# Working Through a Nanobody Interface on a Leucine-Rich Repeat Protein

The target was a leucine-rich repeat domain-containing protein from Okeania, and the binder was a nanobody. Residues are numbered sequentially along each chain as shown.

Target sequence: MNFPKTNQQNQIPRRFRERIQVAKDKKLKELNLSNVSLSRDDEILTEIPTEVWKLEQLEVLNLRNNQLTNISESISKLTNLTRLYLGGNQLTTIPDSISKLRNLTGLDLSDNQLKNIPESISKLINLTGLYLGGNQLTNIPESITQLTNLIRLDLSDNQLTTIPDTNLRN

Starting nanobody sequence: EVQLVESGGGLVQPGGSLRLSCTASGMFSFFPALGWYRQAPGNQRELAATIYSEGGYEYADSVKGRFTISRDKNTVYLQMNSLKPEDTAVYYCHLEQDEYDFKATDYWGQGTQVTVSS

Predicted complex (target, then binder):
């Protein structure tokens, strides 16, 4: 009789456990837990390892091309993040606590399963790039117009019927 | 535009050595990963070795102790020692790069053939 282990450490690919340990030991500002789109299923994350939330020094967190379905509210602990890559996952929602990441300049949510974006996204006033392409969005909060520092807003490949009037005319 | 130019492949006897190089043009200073993947005929492309921007390394288990990855600015090298027939593959340079628009994208070279005769 074989039961899958329920210990999160035992479900994390060894290479990712090793990268997290190095980032912890050397207080690295960047952590790359991404895959290429050709990765095998046993090398892919279904949830963010809880040890990641202890790495409060992180400025860049790369989680591209995994199988994440949600983001823990604990993301709010990573207040030094300037770039967060979540593209190519299976996210259906984004937690309101994302608004605590006031230093974010780049947020990549492309190629997920998002049907909406929380109003609190407008609190990320330092965003210069926001990528939402390849989702299932039917609308965008009007408050997005408050992100006056955006130089890139990607809304391609969604189900939008209207787009808020922003300073991004291009 | 990003361009990756590989060189250094060839035919070698078992136990021999080759050194691959890849020069990336159009690369920004912010890149999550730069390294090498390989693909044997009929197989999926798989990691061989990569360098992360913070200085960490990753090797496939099948090449540990035999391959050494290194980097000099925008050029990445793969020193391949004690080559075996199972190392025969097309080796592709891979760049994961964060551009000024804050989206990471994967870039691939054209590939260089490594053949280890049996």
């Amino acid at each position: 009789m074989n039961f899958p282990k329920t210990n999160q450490q035992n479900q994390i690919p060894r290479r990712f456990r090793e990268r997290i340990q190095v980032a912890k030991d050397k207080k690295l500002k960047e952590l790359n837990l991404s895959n290429v789109s050709l990765s095998r299923d046993d090398e892919i994350l279904t949830e963010i390892p809880t040890e990641v939330w202890k790495l409060e020094q992180l400025e860049v967190l790369n989680l591209r091309n995994n199988q994440l379905t949600n983001i823990s509210e604990s993301i709010s602990k990573l207040t030094n993040l300037t770039r967060l890559y979540l593209g190519g996952n299976q996210l259906t929602t984004i937690p309101d606590s994302i608004s605590k990441l006031r230093n974010l300049t780049g947020l990549d949510l492309s190629d997920n399963q998002l049907k909406n974006i929380p109003e609190s996204i407008s609190k990320l006033i330092n965003l210069t790039g926001l990528y939402l392409g390849g989702n299932q969005l039917t609308n965008i909060p009007e408050s997005i117009t408050q992100l006056t520092n955006l130089i890139r807003l990607d809304l391609s490949d969604n189900q939008l019927t209207t787009i808020p009037d922003t300073n991004l005319r291009n | 535009e990003v361009q990756l130019v590989e060189s250094g492949g060839g035919l070698v006897q078992p136990g021999g050595s080759l050194r691959l190089s890849c020069t990336a043009s159009g690369m920004f200073s912010f890149f999550p990963a730069l390294g090498w993947y390989r693909q044997a005929p009929g197989n999926q492309r798989e990691l061989a070795a990569t360098i992360y921007s913070e200085g960490g390394y990753e090797y496939a288990d099948s090449v540990k102790g035999r391959f050494t990855i290194s980097r000099d600015k925008n050029t990445v090298y793969l020193q391949m020692n004690s080559l075996k027939p199972e190392d025969t593959a097309v080796y592709y340079c891979h760049l994961e790069q964060d551009e000024y628009d804050f989206k990471a994208t994967d870039y691939w070279g054209q590939g260089t053939q490594v053949t280890v005769s049996s």

Every structure and every effect on binding described here was computed, taken from how a structure prediction model judged the interface, and none was measured.

## Around Val36 and the Arg15–Arg19 pair

The first mutant carried H94F. His94, in the binder's CDR3, packed against the target's Val36. By the model, the mutant was less likely to bind than the starting design, which therefore remained the working design. Phe94 still packed on Val36, and the binder's Glu46 even gained a salt bridge with the target's Arg40, while Phe102 lost its packing on Gly106. These contacts do not clearly explain the decline.

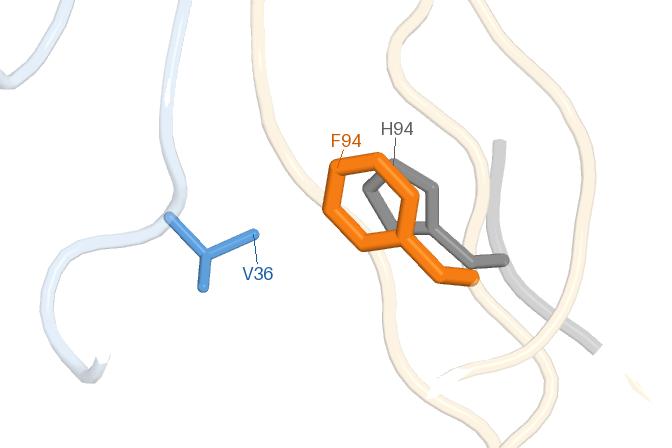
H94F beside the target's Val36, with the old side chain in gray, the new one in orange and the target in blue. Only one of the repeated predictions is pictured each time, with dashes for its possible hydrogen bonds; only those that persist from model to model count as bonds in the text.

The next substitution, E58D, was in CDR2. Glu58 packed on the target's Arg15 and formed a salt bridge with Arg19. The mutant was predicted to bind better, and Asp58 was carried forward into the working design. The shorter acid now packed on both arginines. Asp keeps the negative charge that suits this basic patch, and its smaller size may simply have fitted better between the two side chains.

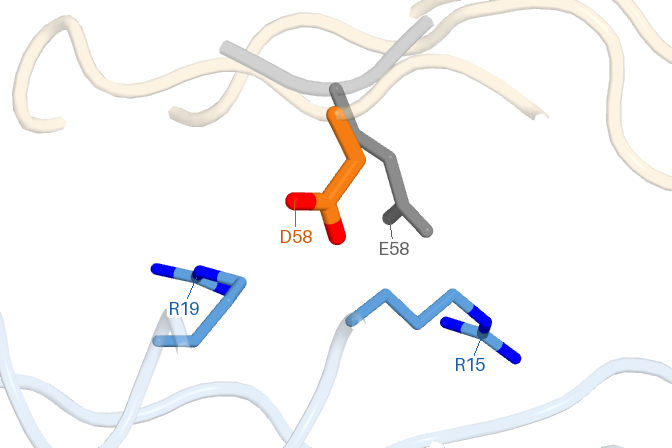
E58D beside the target's Arg15 and Arg19.

## CDR3 across the strands

Two CDR3 substitutions were then made together, D101L and D106W. In the working design, Asp101 hydrogen-bonded to the target's Tyr131 and formed a salt bridge with Arg152, while Asp106 formed a salt bridge with Arg64. The double mutant was much less likely to bind, by the model, and the working design stood. The prediction no longer placed the binder with any confidence, so there were no new contacts to read. Both substitutions removed a negative charge that had faced an arginine, a likely cause, though the pair cannot be separated here.

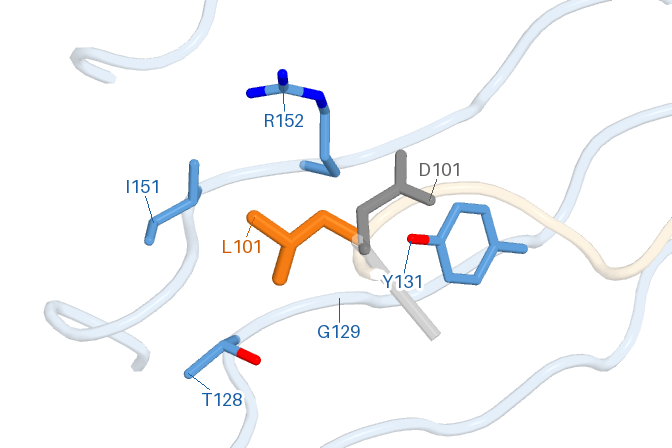
D101L, with the target's Thr128, Gly129, Tyr131, Ile151 and Arg152.

F102R changed the neighboring Phe102, whose ring packed on the target's Arg83. This mutant too was predicted to bind far worse and was set aside. No reliable placement of Arg102 emerged, and the earlier contacts alone do not say why the exchange was so costly.

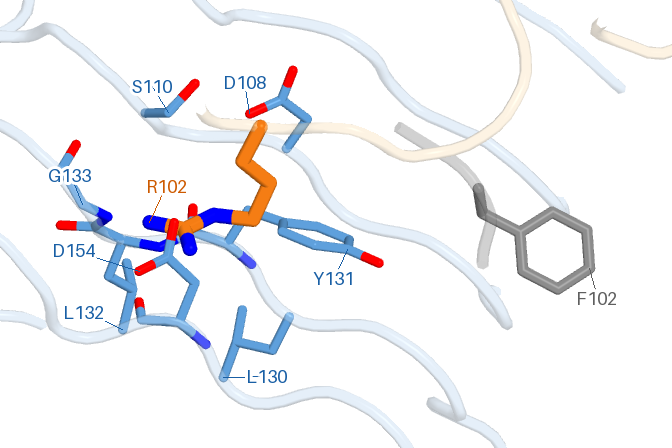
F102R laid onto the earlier design's pose, with target residues including Asp108, Tyr131 and Asp154.

In E96F, the residue replaced was a CDR3 glutamate that hydrogen-bonded to the target's Asn32, Ser34 and Asn62 and formed a salt bridge with Arg64. The model gave the mutant a much poorer chance of binding, and Glu96 was kept. The binder could not be placed dependably. Phenylalanine has neither the charge to pair with Arg64 nor a polar group to serve the neighboring asparagines and serine, which probably accounts for the loss.

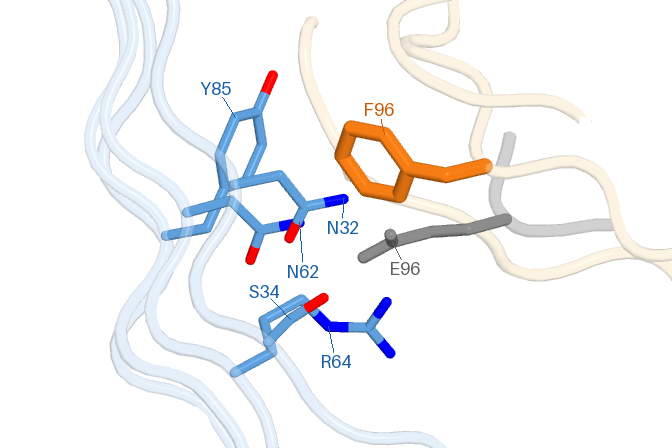
E96F, with the target's Asn32, Ser34, Asn62, Arg64 and Tyr85.

## CDR2 near Glu30, and the CDR3 acids near Arg64

Y52F and S53G were introduced together in CDR2. Tyr52 packed on the target's Arg19 and Asn32, and Ser53 hydrogen-bonded to Glu30. The double mutant was about as likely to bind as the working design, by the model, and was not carried forward. Phe52 packed on the same two residues, whereas Gly53 made no lasting contact. The binder's Glu54 now packed on Glu30. It seems that the aromatic ring at 52 mattered more than its hydroxyl group, which had made no hydrogen bond in the working design.

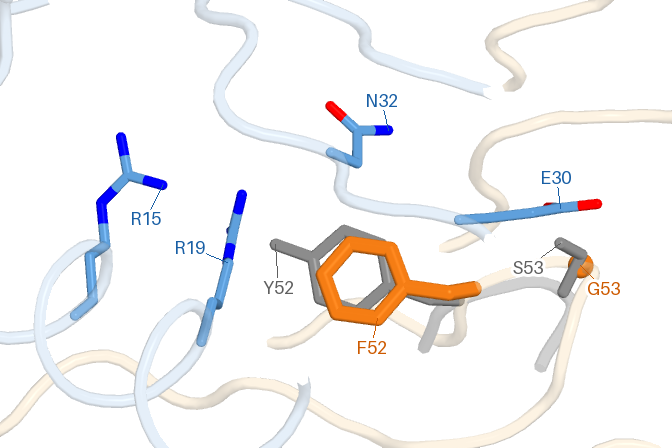
Y52F and S53G, with the target's Arg15, Arg19, Glu30 and Asn32.

D106A tested Asp106 by itself. This CDR3 residue formed a salt bridge with the target's Arg64. Its replacement left a mutant predicted to bind far worse, so Asp106 stayed. The model again lost its hold on where the binder sat. Alanine cannot pair with an arginine, and the missing charge is the likeliest reason.

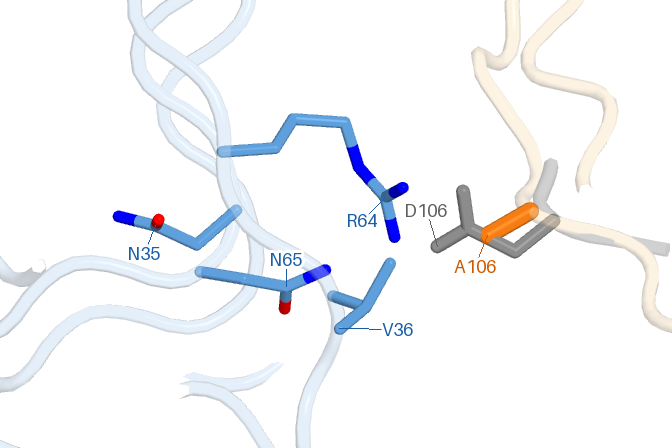
D106A, with the target's Asn35, Val36, Arg64 and Asn65.

E96D returned to Glu96, with its hydrogen bonds to the target's Asn32, Ser34 and Asn62 and its salt bridge with Arg64. Here the charge was retained and only the length of the side chain changed. Even so, the mutant was far less likely to bind, by the model, and the working design was unchanged. No trustworthy pose was available for Asp96. The shorter side chain probably could not reach all of Glu96's partners at once.

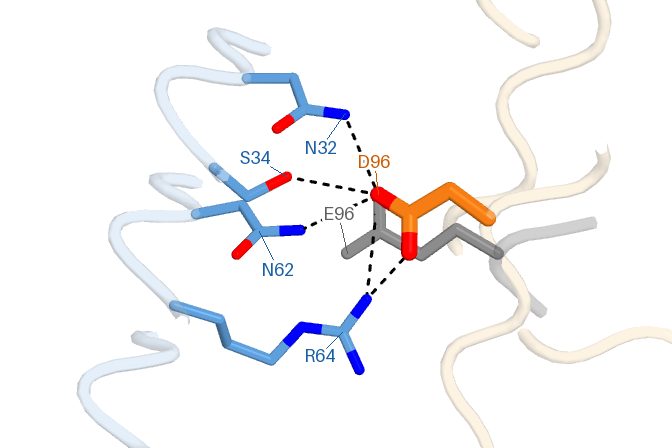
E96D, with the target's Asn32, Ser34, Asn62 and Arg64.

## CDR1, CDR2 and the outer part of CDR3

The next mutant combined F30N in CDR1 with K103S in CDR3. Phe30 packed on the target's Glu30 and Arg83, and Lys103 packed on Tyr131. Together the substitutions gave a binder predicted to bind much worse, and neither was kept. With the new pose unresolved, the blame cannot be divided. Both new side chains are smaller than the old ones, so lost packing is a reasonable inference.

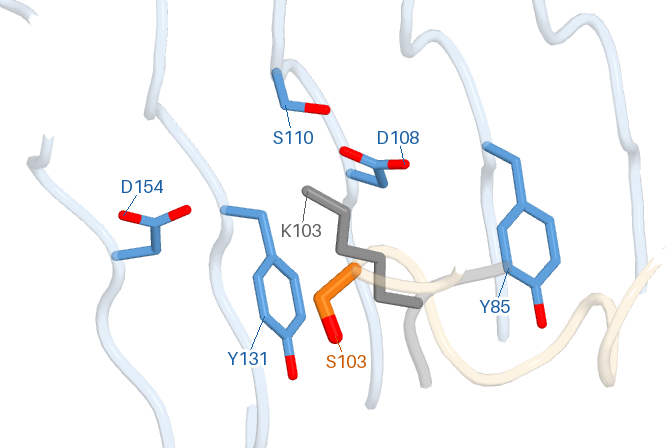
K103S laid onto the earlier design's pose, with the target's Tyr85, Asp108, Ser110, Tyr131 and Asp154.

Y52D and E54I altered CDR2. Tyr52 packed on the target's Arg19 and Asn32. Glu54 formed a salt bridge with Arg19 and packed on Leu28, although it also lay near the like-charged Glu30. The model considered this mutant far less likely to bind, and the working design was retained. No dependable contacts were left to compare. One substitution removed an aromatic ring and the other a charge that had paired with Arg19; either loss, or both, could be responsible.

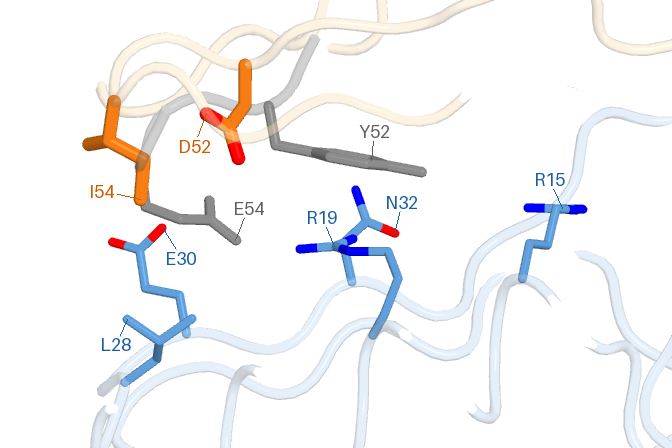
Y52D and E54I laid onto the earlier design's pose, with the target's Arg15, Arg19, Leu28, Glu30 and Asn32.

D58Y was paired with T105D. Asp58 packed on the target's Arg15 and Arg19, while Thr105, in CDR3, made only marginal contact with Arg64. Binding was predicted to be much worse, and both original residues remained. The mutant's position on the target was too uncertain to interpret. Tyrosine's lack of a negative charge beside two arginines may have contributed, but the part played by Asp105 is unknown.

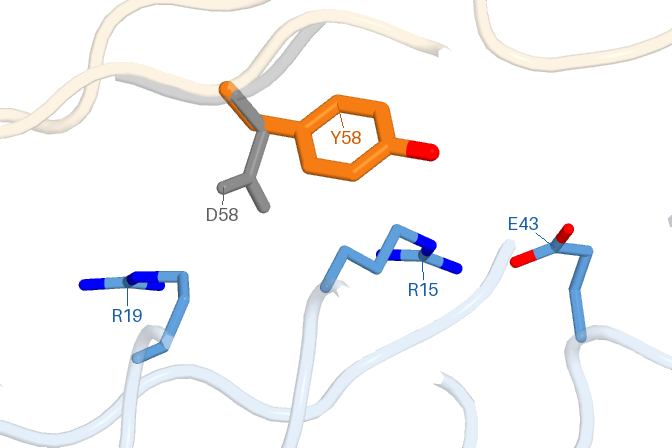
D58Y laid onto the earlier design's pose, with the target's Arg15, Arg19 and Glu43.

## CDR2 and CDR3 changed together

E54D and D98Y came next. Glu54 had the contacts already described with the target's Arg19, Leu28 and Glu30. Asp98, in CDR3, formed a salt bridge with Arg83 and both hydrogen-bonded to and packed on Tyr85. The prediction barely moved: the mutant was about as likely to bind, and the working design was left as it was. Asp54 kept only its packing on Leu28, while Tyr98 packed on Val60, Arg83 and Tyr85. Broader aromatic packing at 98 may have offset the lost salt bridges.

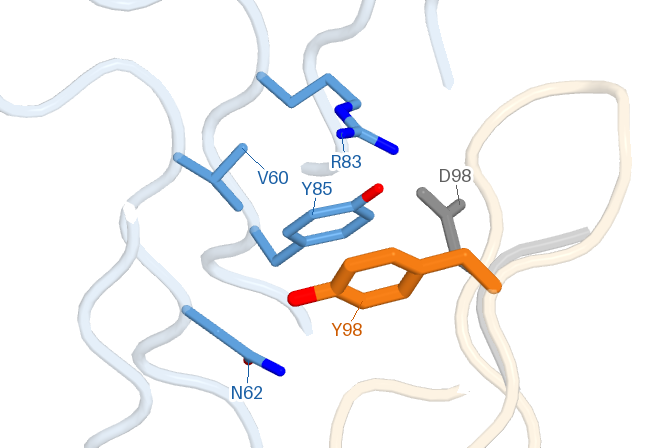
D98Y, with the target's Val60, Asn62, Arg83 and Tyr85.

E96D then reappeared alongside A104P. Glu96 made its usual contacts with the target's Asn32, Ser34, Asn62 and Arg64. Ala104 formed a backbone hydrogen bond to Arg64 and packed on Arg64 and Tyr85. The double mutant was predicted to bind far worse and was not adopted. It had no well-defined pose. Because E96D alone had given the same result, this mutant reveals nothing certain about proline at 104.

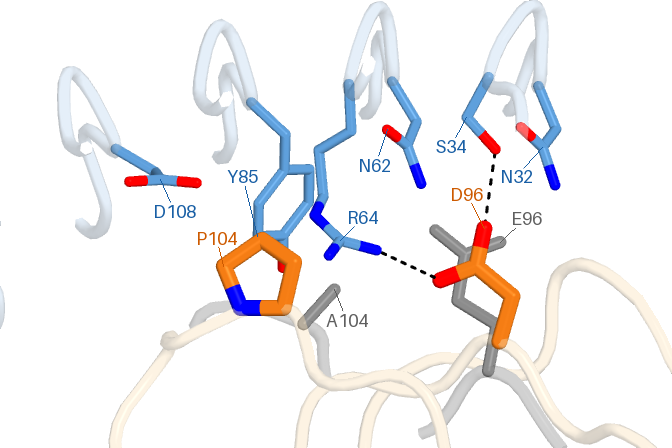
E96D and A104P, with target residues including Asn32, Arg64, Tyr85 and Asp108.

S53R and A104L were the next pair. Ser53 hydrogen-bonded to the target's Glu30, and Ala104 made the contacts with Arg64 and Tyr85 just described. This mutant was more likely to bind, by the model, and both substitutions entered the working design. Arg53 formed a salt bridge with Glu30, and Leu104 packed on Arg64 and Tyr85, though without the backbone hydrogen bond. The binder's Lys103 also came to pack on the target's Asp108. Opposite charges at 53 and a larger nonpolar side chain at 104 both look favorable, but their shares cannot be told apart.

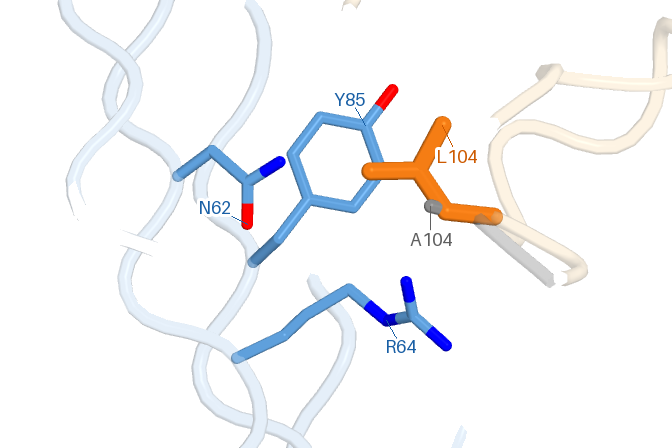
A104L, with the target's Asn62, Arg64 and Tyr85.

K103P replaced Lys103, which now packed on the target's Asp108 and Tyr131. The mutant was predicted to bind worse, and lysine was retained. Pro103 still packed on Tyr131 but not on Asp108. Phe102 gained a backbone hydrogen bond to Tyr131 and lost its packing on Arg83. Giving up a positive side chain beside an aspartate is a plausible reason for the decline.

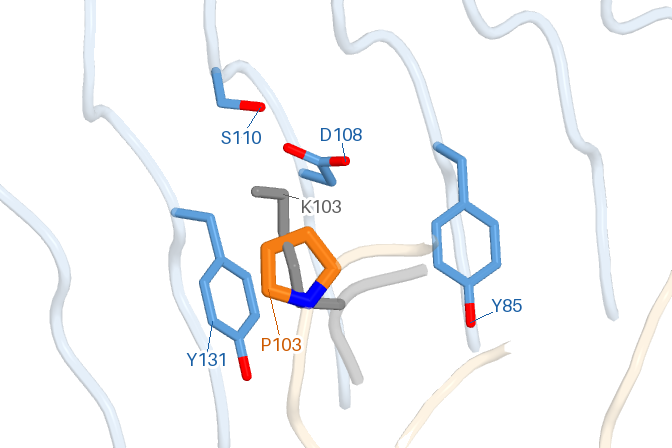
K103P, with the target's Tyr85, Asp108, Ser110 and Tyr131.

## From CDR1 to the far end of CDR3

P32S in CDR1 was combined with F102R in CDR3. The binder's Pro32 made only slight contact with the target's Asn32 and Asn62, while Phe102 packed on Arg83, Thr105 and Gly106. The pair was predicted to bind better, and both substitutions were carried forward. Ser32 hydrogen-bonded to the target's Asn32. Arg102 packed on Arg152 despite their like charges, and its backbone hydrogen-bonded to Tyr131. Asp101 gained a salt bridge with Arg83. A polar residue facing an asparagine makes sense, but the contacts do not settle why Arg102 was accepted here after failing alone in an earlier background.

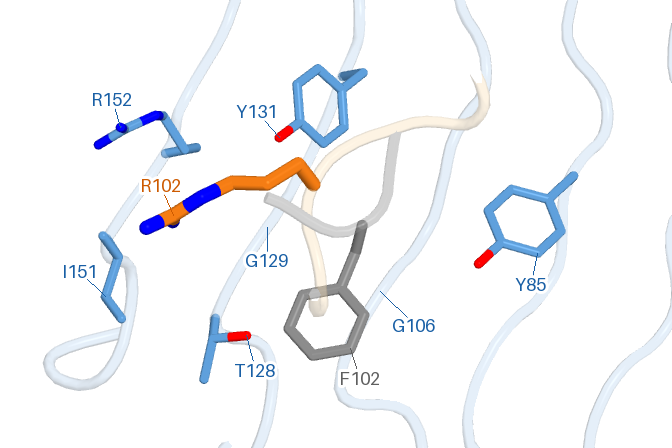
F102R, with target residues including Tyr85, Gly106, Tyr131 and Arg152.

D58E and K103G were then tried together. Asp58 packed on and formed salt bridges with both Arg15 and Arg19 of the target, and Lys103 packed on Asp108 and Tyr131. The mutant was much less likely to bind, by the model, so neither substitution was kept. This time the contacts could be read. Glu58 still packed on both arginines but kept a salt bridge only with Arg19, and Gly103 hardly reached its former partners. Asp101 also lost its salt bridge with Arg83. Glycine's missing side chain probably contributed, though the two effects remain entangled.

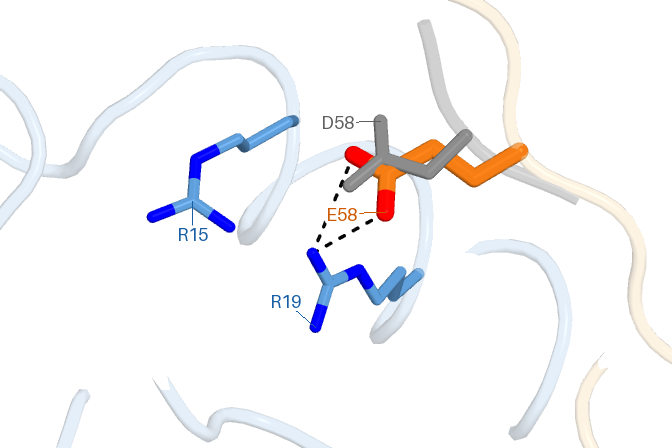
D58E, with the target's Arg15 and Arg19.

The last mutant joined G55A in CDR2 to D98Y in CDR3. Gly55 had no lasting contact with the target, while Asp98 formed a salt bridge with Arg83 and hydrogen-bonded to and packed on Tyr85. The model predicted better binding, and both substitutions were adopted. Ala55 formed a backbone hydrogen bond to Arg19. Tyr98 hydrogen-bonded to Glu30 and packed on Glu30, Val60, Arg83 and Tyr85. Asp101 exchanged its salt bridge with Arg83 for a hydrogen bond to Tyr131 and packing on Ile151. The large, partly polar aromatic side chain at 98 probably helped, but G55A may have shared in the gain.

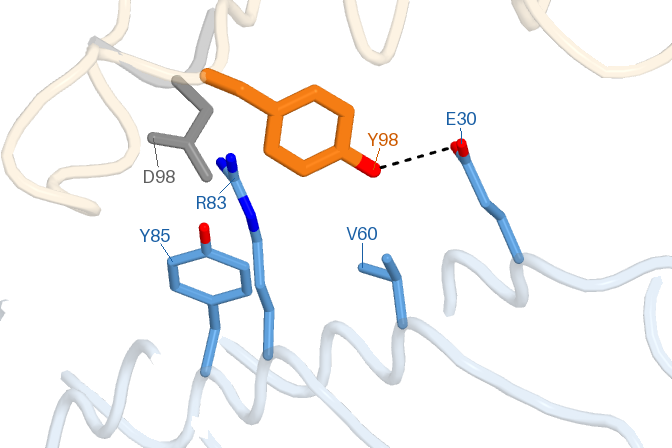
D98Y, with the target's Glu30, Val60, Arg83 and Tyr85.

## The finished design

This last mutant was the best of the series. It differed from the starting nanobody by P32S, S53R, G55A, E58D, D98Y, F102R and A104L, and it was predicted to be far more likely to bind.

Final nanobody sequence: EVQLVESGGGLVQPGGSLRLSCTASGMFSFFSALGWYRQAPGNQRELAATIYREAGYDYADSVKGRFTISRDKNTVYLQMNSLKPEDTAVYYCHLEQYEYDRKLTDYWGQGTQVTVSS

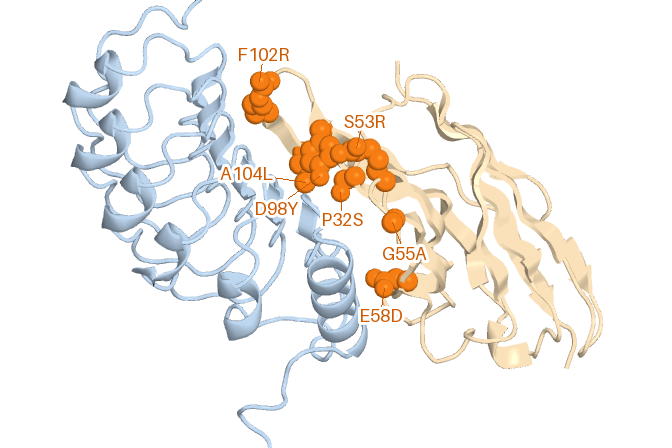
The whole final complex, with the target in pale blue, the binder in pale orange and the side chains that differ from the start as orange spheres.

## What this target wants from a binder

The predictions favored, above all, well-placed acids facing the target's arginines. Glu96 needed both its charge and its length, since phenylalanine and aspartate each failed there alone. Asp106, opposite Arg64, did not tolerate alanine. At position 58, beside Arg15 and Arg19, the shorter aspartate was preferred to glutamate in the one direct test. The later failures of tyrosine and glutamate there agree, but each came with a second substitution. Asp101 also looks useful, although leucine was tried there only alongside a damaging change at 106.

Around these acids, the predictions favored aromatic and nonpolar packing. An aromatic ring suited position 52, where phenylalanine appeared to serve about as well as tyrosine. Tyr98 could span Glu30, Val60, Arg83 and Tyr85, and Leu104 covered Arg64 and Tyr85. Arg53 offered a positive charge to Glu30, and Ser32 a polar partner for Asn32. Each of these gains arrived in a pair, so its individual worth remains uncertain.

Lys103 is best kept: proline alone weakened predicted binding, and serine and glycine appeared only in mutants that fared much worse. His94 was preferred to phenylalanine for reasons the contacts do not show. Position 102 calls for caution, because arginine failed in one background and was accepted in another. The changes to avoid are those that remove or shorten the acid at 96, or strip the charge from 106.